Q: The target is a bacterial protein containing a HicB-like antitoxin domain, and the binder is a 79-residue minibinder.

Target sequence: MRYAIVIEKGESNYGAYVPDLPGCVAVGETLTEVRRLIEEAIEMHLEDMQENQQTIPVPVSTCEYVETRCTKSTSISFSG

Starting binder sequence: MTKEEFRKLFKRFGKEANVEKAKEISDVFKNNAHLLSEEDLEELLEELFESVAKQLSETLAKQQVDFVKRLYEKYKKQQ

A: All structures and changes in binding described here are predictions, not measurements.

Q: Binder Q55, in helix 3, hydrogen-bonds to target N13. Does the variant with Q to E at position 55 bind less well than the starting baseline?

A: No, it is predicted to bind about as well, so the baseline stays. E55 hydrogen-bonds to target S12 and, backbone to backbone, to target E11, apparently an even trade of polar contacts.

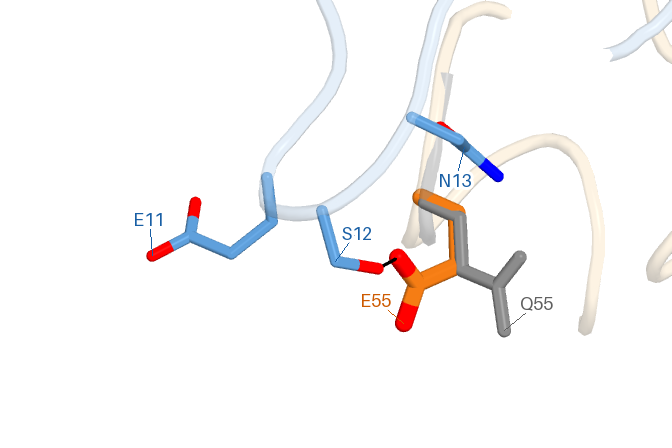
Q to E at position 55, with the old side chain gray, the new one orange and target E11, S12 and N13 blue. Here and below, any dashes link polar atoms that lie close in one sampled model; the description keeps to bonds found in a majority of the models.

Q: Consider Q to T at position 55, replacing the same partner of target N13. Does it raise, lower or preserve binding?

A: It preserves predicted binding, and the baseline stands. T55 only grazes target G10, E11 and N13, which suggests that the glutamine's hydrogen bond contributes little.

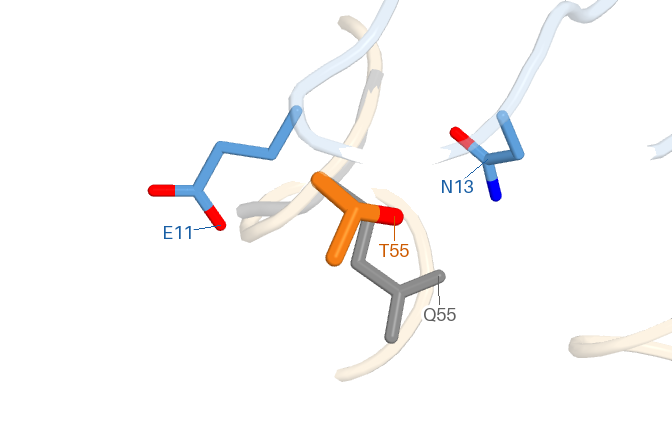
Q to T at position 55, beside target E11 and N13.

Q: Binder E16, in a loop, lies near the like-charged target E33. Binder Q63, in helix 4, rests against target Y17 and V25 and hydrogen-bonds to the G23 backbone. Tell me what E to G at position 16 with Q to H at position 63 does to affinity.

A: It lowers predicted affinity, so neither mutation is kept. G16 sheds the charge and just brushes target V27. H63 keeps the glutamine's contacts and adds target P22, so the contacts do not explain the loss.

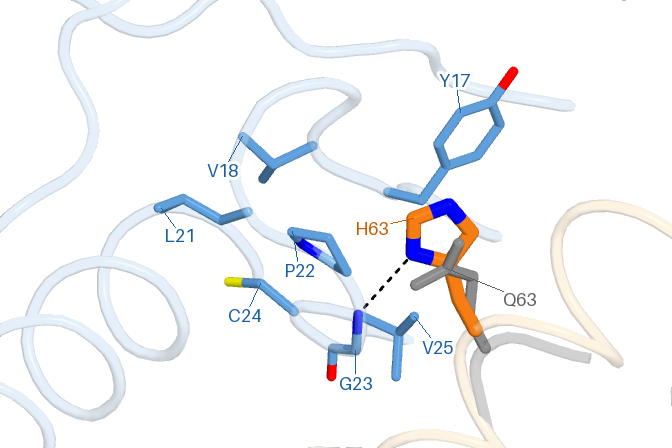
Q to H at position 63, with target Y17, P22, G23 and V25.

Q: Binder N18, in a loop, leans on target L37. Does N to G at position 18 reduce binding?

A: No, modelled binding holds, and the baseline is unchanged. G18 hardly reaches target L37, so that side-chain contact seems dispensable.

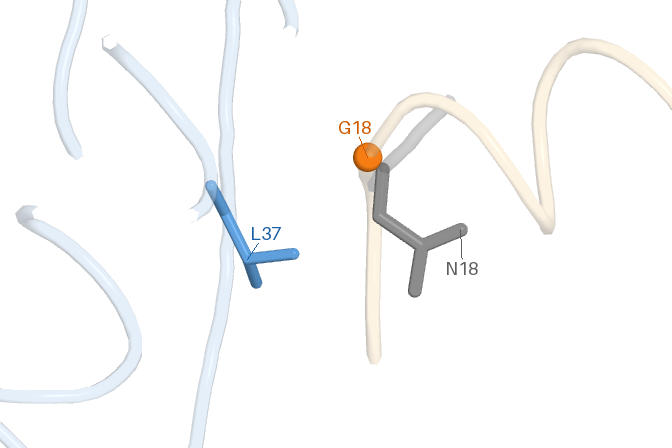
N to G at position 18, next to target L37.

Q: Binder A17 lies against target A26 and V27 and shares a backbone hydrogen bond with V27, while binder Q63 meets target Y17, G23 and V25. What is the net effect of A to S at position 17 with Q to M at position 63?

A: A large net loss in predicted binding, and both are discarded. The binder cannot be placed reliably on the target, so there are no new contacts to read. A more polar position 17 or the loss of a hydrogen-bonding amide at 63 could be responsible.

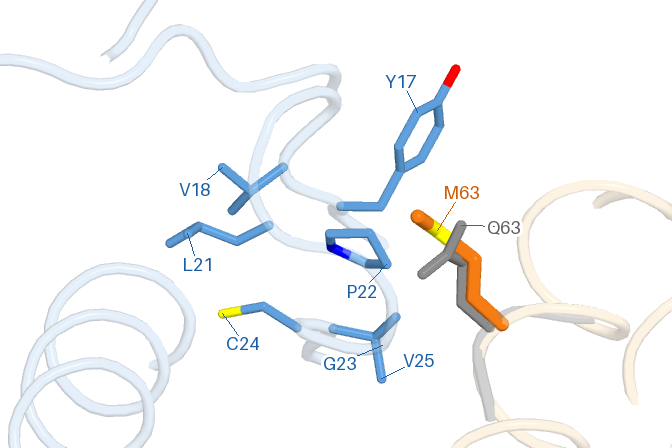
Q to M at position 63, with target Y17, P22, G23 and V25.

Q: Binder Q64, in helix 4, touches target V25. Does the variant with Q to F at position 64 bind less well than the baseline?

A: No, it is predicted to bind far better and becomes the baseline. F64 covers target V25 and V27, and burying these strand valines under a nonpolar ring probably drives the gain. Binder F13 also reaches target V25, and binder R70 gains a salt bridge to target D48 and a hydrogen bond to Q54. Binder L56 and L60 let go of target V27 and E8, respectively.

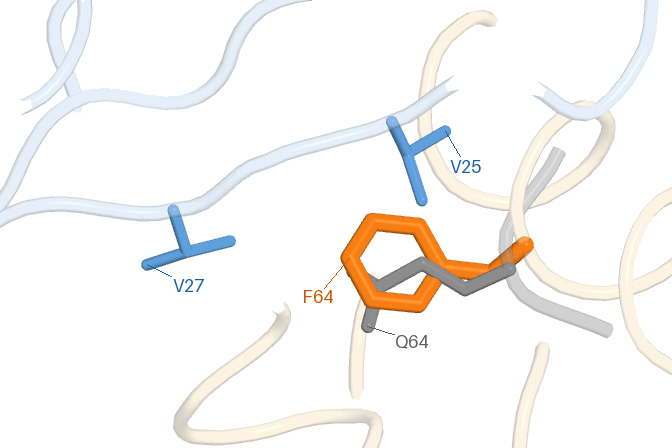
Q to F at position 64, beside target V25 and V27.

Q: Binder R70, in helix 4, now sits against target H45 as well as bonding to D48 and Q54. Consider R to N at position 70. Does it raise, lower or preserve binding?

A: It preserves computed binding, and R70 stays. N70 merely skims target P22, so the arginine's links appear to add little, perhaps because water competes for them.

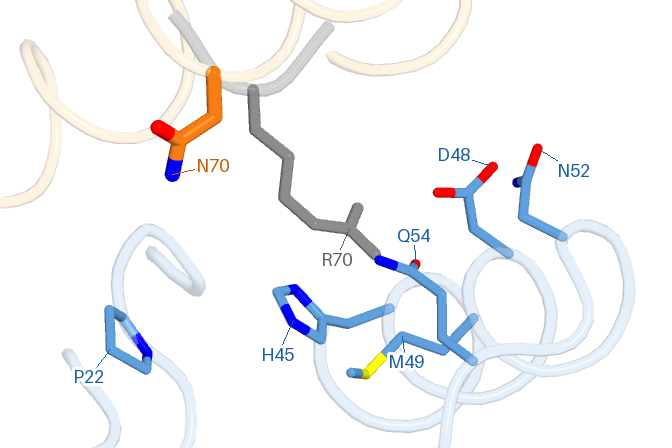
R to N at position 70, with target P22, H45, D48 and Q54.

Q: Binder F64 covers target V25 and V27. Tell me what F to D at position 64 does to affinity.

A: It sharply lowers predicted affinity, so F64 remains. D64 touches target V25 but not V27, while binder L60 regains target E8. A short, charged side chain probably buries little of the valines and is costly to strip of water.

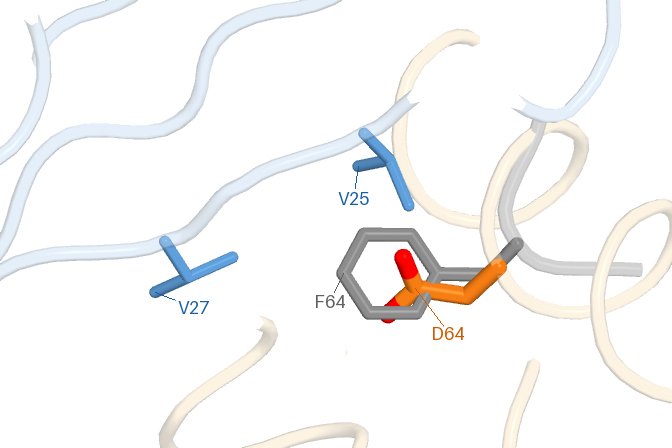
F to D at position 64, beside target V25 and V27.

Q: Binder F67, in helix 4, lies over target G23. Does F to L at position 67 reduce binding?

A: Yes, it reduces predicted binding and is dropped. L67 still meets target G23, and binder L60 picks up target E8, but binder F13 and R70 lose target V25 and Q54, respectively. A flat ring may cover the glycine better and help position neighbouring side chains.

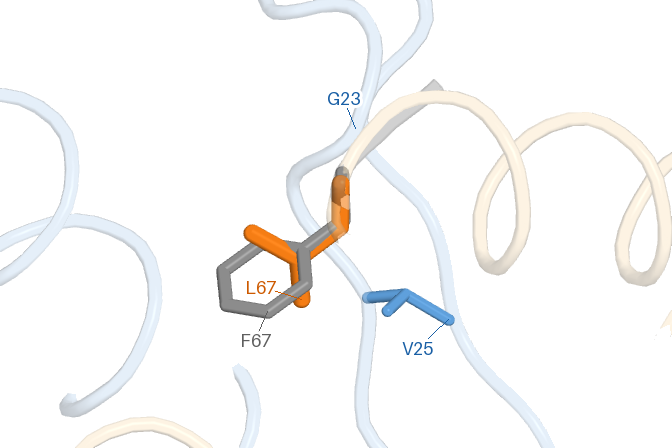
F to L at position 67, near target G23 and V25.

Q: Binder D66, in helix 4, scarcely reaches target P22 and G23. What is the net effect of D to I at position 66?

A: A net gain in predicted binding, making this the baseline. I66 settles against target P22 and G23, a loop surface that likely suits a hydrophobic side chain better than a carboxylate. Binder R70 trades target D48 and Q54 for hydrogen bonds to H45 and the P22 backbone, and binder L60 loses target A16.

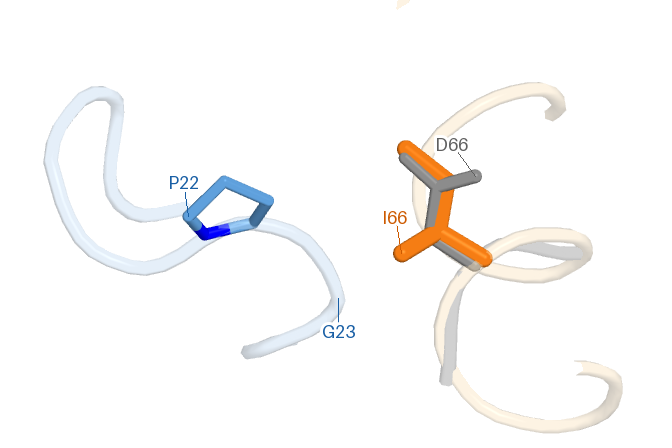
D to I at position 66, beside target P22 and G23.

Q: Binder F13, in helix 1, touches target V25. Does the variant with F to I at position 13 bind less well than the baseline?

A: Yes, it is predicted to bind far less well, so F13 is kept. I13 makes no lasting target contact, and binder A17 stops packing against target A26 and V27. New contacts from binder L60 and F67 do not compensate. The ring may both cover target V25 and brace the binder loop beside it.

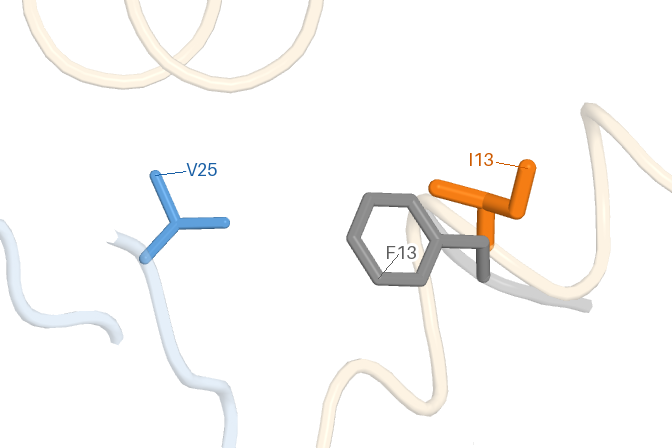
F to I at position 13, near target V25.

Q: Binder Q55 now rests against target N13 besides hydrogen-bonding to it. Consider Q to N at position 55. Does it raise, lower or preserve binding?

A: It preserves modelled binding, and the baseline stands. N55 hydrogen-bonds to target N13 and the E11 backbone, with some reshuffling nearby. This position seems to accept a range of polar side chains.

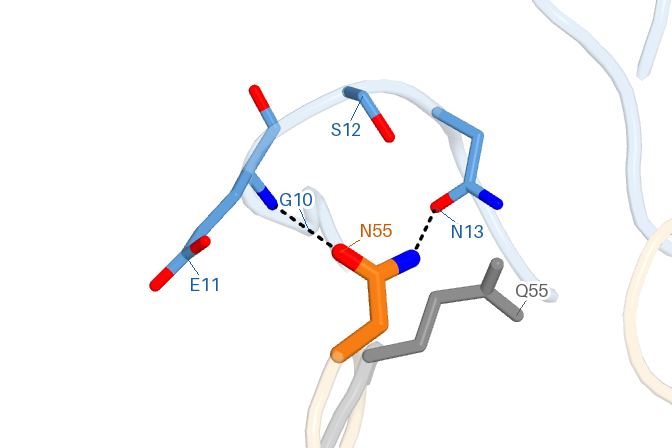
Q to N at position 55, with target G10, E11, S12 and N13.

Q: Binder S57, in a loop, hydrogen-bonds to target E8. Tell me what S to H at position 57 does to affinity.

A: It lowers predicted affinity, so S57 stays. H57 presses against target E8 and bonds to it through both side chain and backbone. However, binder Q55 and L56 lose their packing with target N13 and Y14, so the bulkier residue may shift the loop.

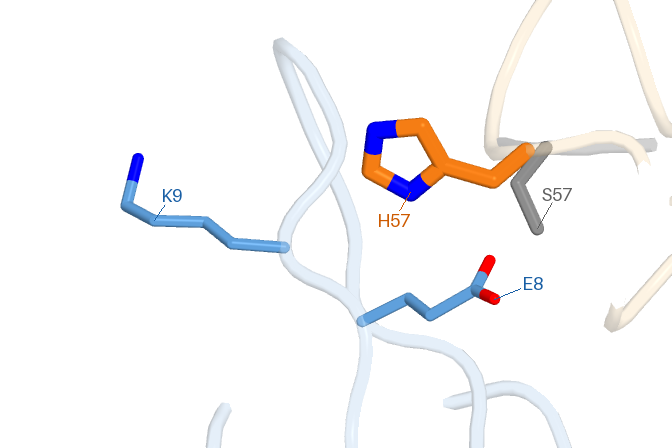
S to H at position 57, beside target E8 and K9.

Q: In this baseline, binder E16 just brushes target V27. Does E to G at position 16, on its own, reduce binding?

A: No, predicted binding holds, and the baseline is unchanged. G16 has the same faint contact. That points to H63 as the likelier cause of the earlier paired loss, although the baseline differs.

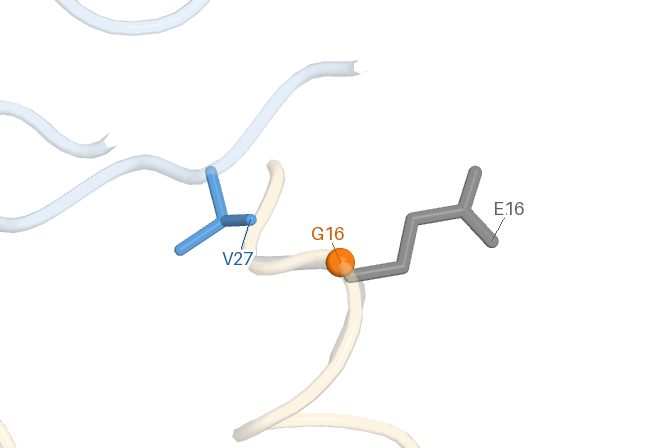
E to G at position 16, near target V27.

Q: Binder F67 still lies over target G23. What is the net effect of F to W at position 67?

A: No net effect is predicted, and F67 remains. W67 spans target G23 and V25, while binder F13 moves from target V25 to V27 and the binder A17 backbone swaps target V27 for N13. Gains and losses seem to cancel, and the result fits a preference for an aromatic ring here.

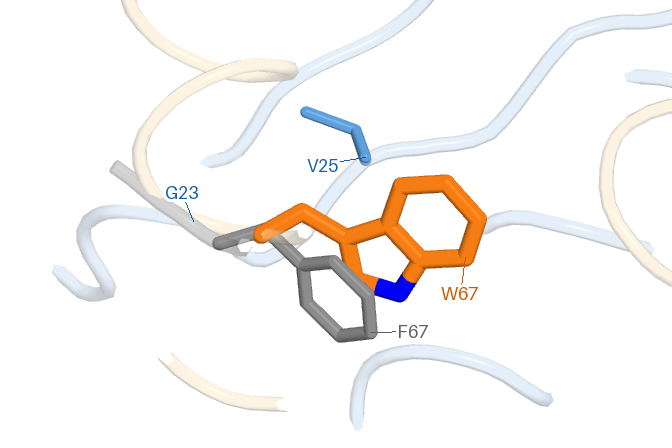
F to W at position 67, near target G23 and V25.

Q: Binder L56, in a loop, sits on target Y14 and G15, and binder F64 on target V25 and V27. Does the variant with L to Y at position 56 and F to W at position 64 bind less well than the baseline?

A: Yes, predicted binding is far weaker, and neither is kept. Y56 adds target G10 and W64 adds target A26, but binder F13, A17 and N18 lose target V25, A26 and L37, respectively. The larger rings may crowd the interface, though their effects cannot be separated.

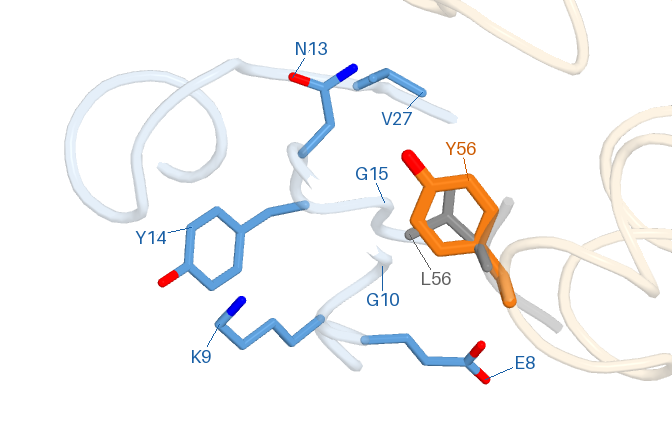
L to Y at position 56, with target G10, N13, Y14 and G15.

Q: Binder Q63 touches target Y17 and V25 and bonds to the G23 backbone, while binder F64 covers target V25 and V27. Consider Q to I at position 63 with F to Y at position 64. Does that raise, lower or preserve binding?

A: It greatly lowers computed binding, so the baseline stays. I63 contacts the same residues without the hydrogen bond, Y64 still covers the valines, and binder F13 loses target V25. The missing bond, a hydroxyl in nonpolar surroundings, or both could be the cause.

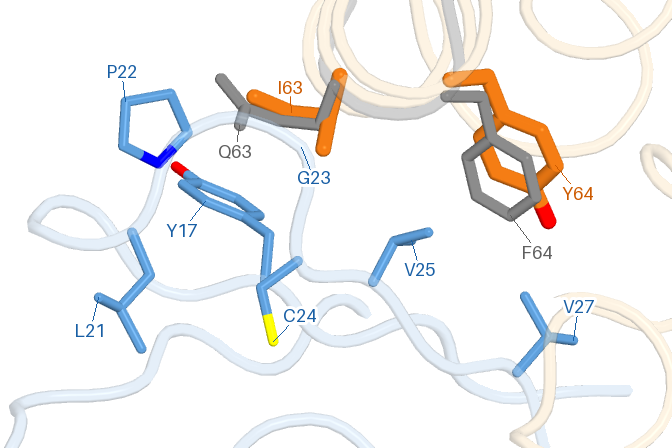
Q to I at position 63 and F to Y at position 64, with target Y17, G23, V25 and V27.

Q: Binder R70 hydrogen-bonds to target H45 and the P22 backbone. Tell me what R to Y at position 70 does to affinity.

A: It leaves predicted affinity about the same, and R70 is retained. Y70 lies against target D48 and hydrogen-bonds to it. As with asparagine, the particular contacts here seem to matter little.

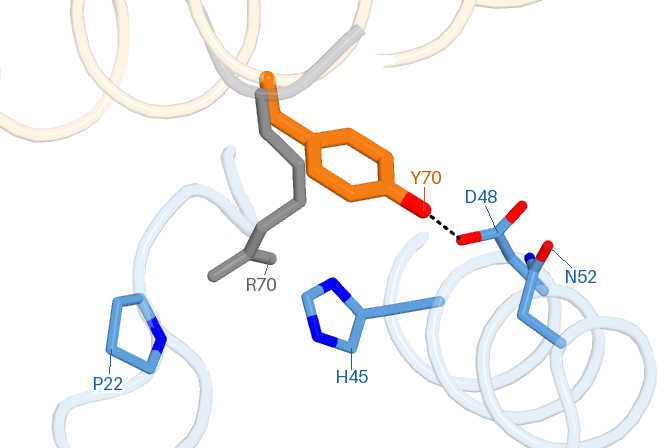
R to Y at position 70, with target P22, H45, D48 and N52.

Q: Binder S26, in helix 2, has no stable target contact, and binder L56 sits on target Y14 and G15. Does S to K at position 26 with L to F at position 56 reduce binding?

A: No, it increases predicted binding, and both enter the baseline. K26 forms salt bridges with target D48 and E51, while F56 spreads over target E8, K9, G10, N13, Y14 and G15. Binder S57 and L60 gain contacts with target E8, and binder Q55 stops packing against target N13. Charge pairing and broader packing may each help, but neither mutation is isolated.

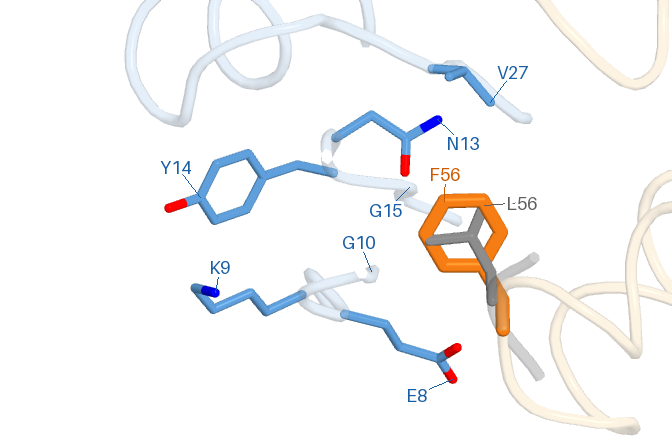
L to F at position 56, with target E8, K9, G10, N13, Y14 and G15.

Q: Which design is best overall?

A: The one carrying S to K at position 26, L to F at position 56, Q to F at position 64 and D to I at position 66. It is predicted to bind far better than the start, with a confidently modelled interface.

Final binder sequence: MTKEEFRKLFKRFGKEANVEKAKEIKDVFKNNAHLLSEEDLEELLEELFESVAKQFSETLAKQFVIFVKRLYEKYKKQQ

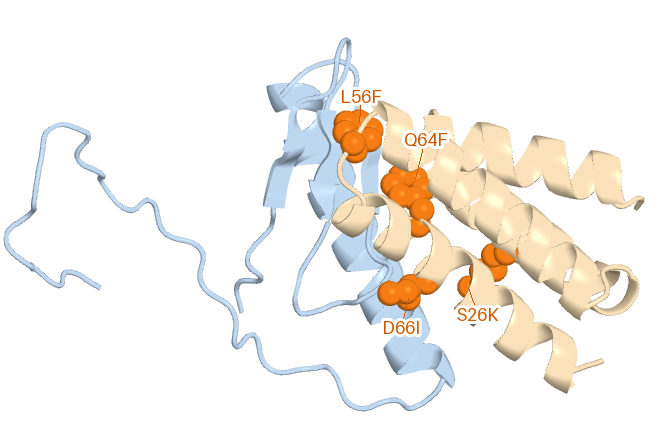
The final complex, with the target pale blue, the binder pale orange and side chains that differ from the start as orange spheres.

Q: What does this target want from a binder?

A: The predictions chiefly favor nonpolar cover for target V25 and V27, supplied by binder F64 with support from F13 and from A17, which also pairs with the strand's backbone. Over target P22 and G23, they favor a hydrophobic residue at binder position 66 and an aromatic one at 63's helical neighbour, 67, with glutamine at 63 itself bonding to the target backbone. They also favor binder K26 and F56 as a pair, the lysine facing the acidic target D48 and E51 and the ring lying across target Y14, G15 and their neighbours.

Binder positions 16, 18, 55 and 70 tolerate the substitutions tried, without predicted gain. The predictions argue against aspartate at 64 or 66, aliphatic replacements for the rings at 13 and 67, and histidine at 57. Replacing binder A17 or Q63, or using Y56, W64 or Y64, also calls for caution, though those losses appear only in paired mutations.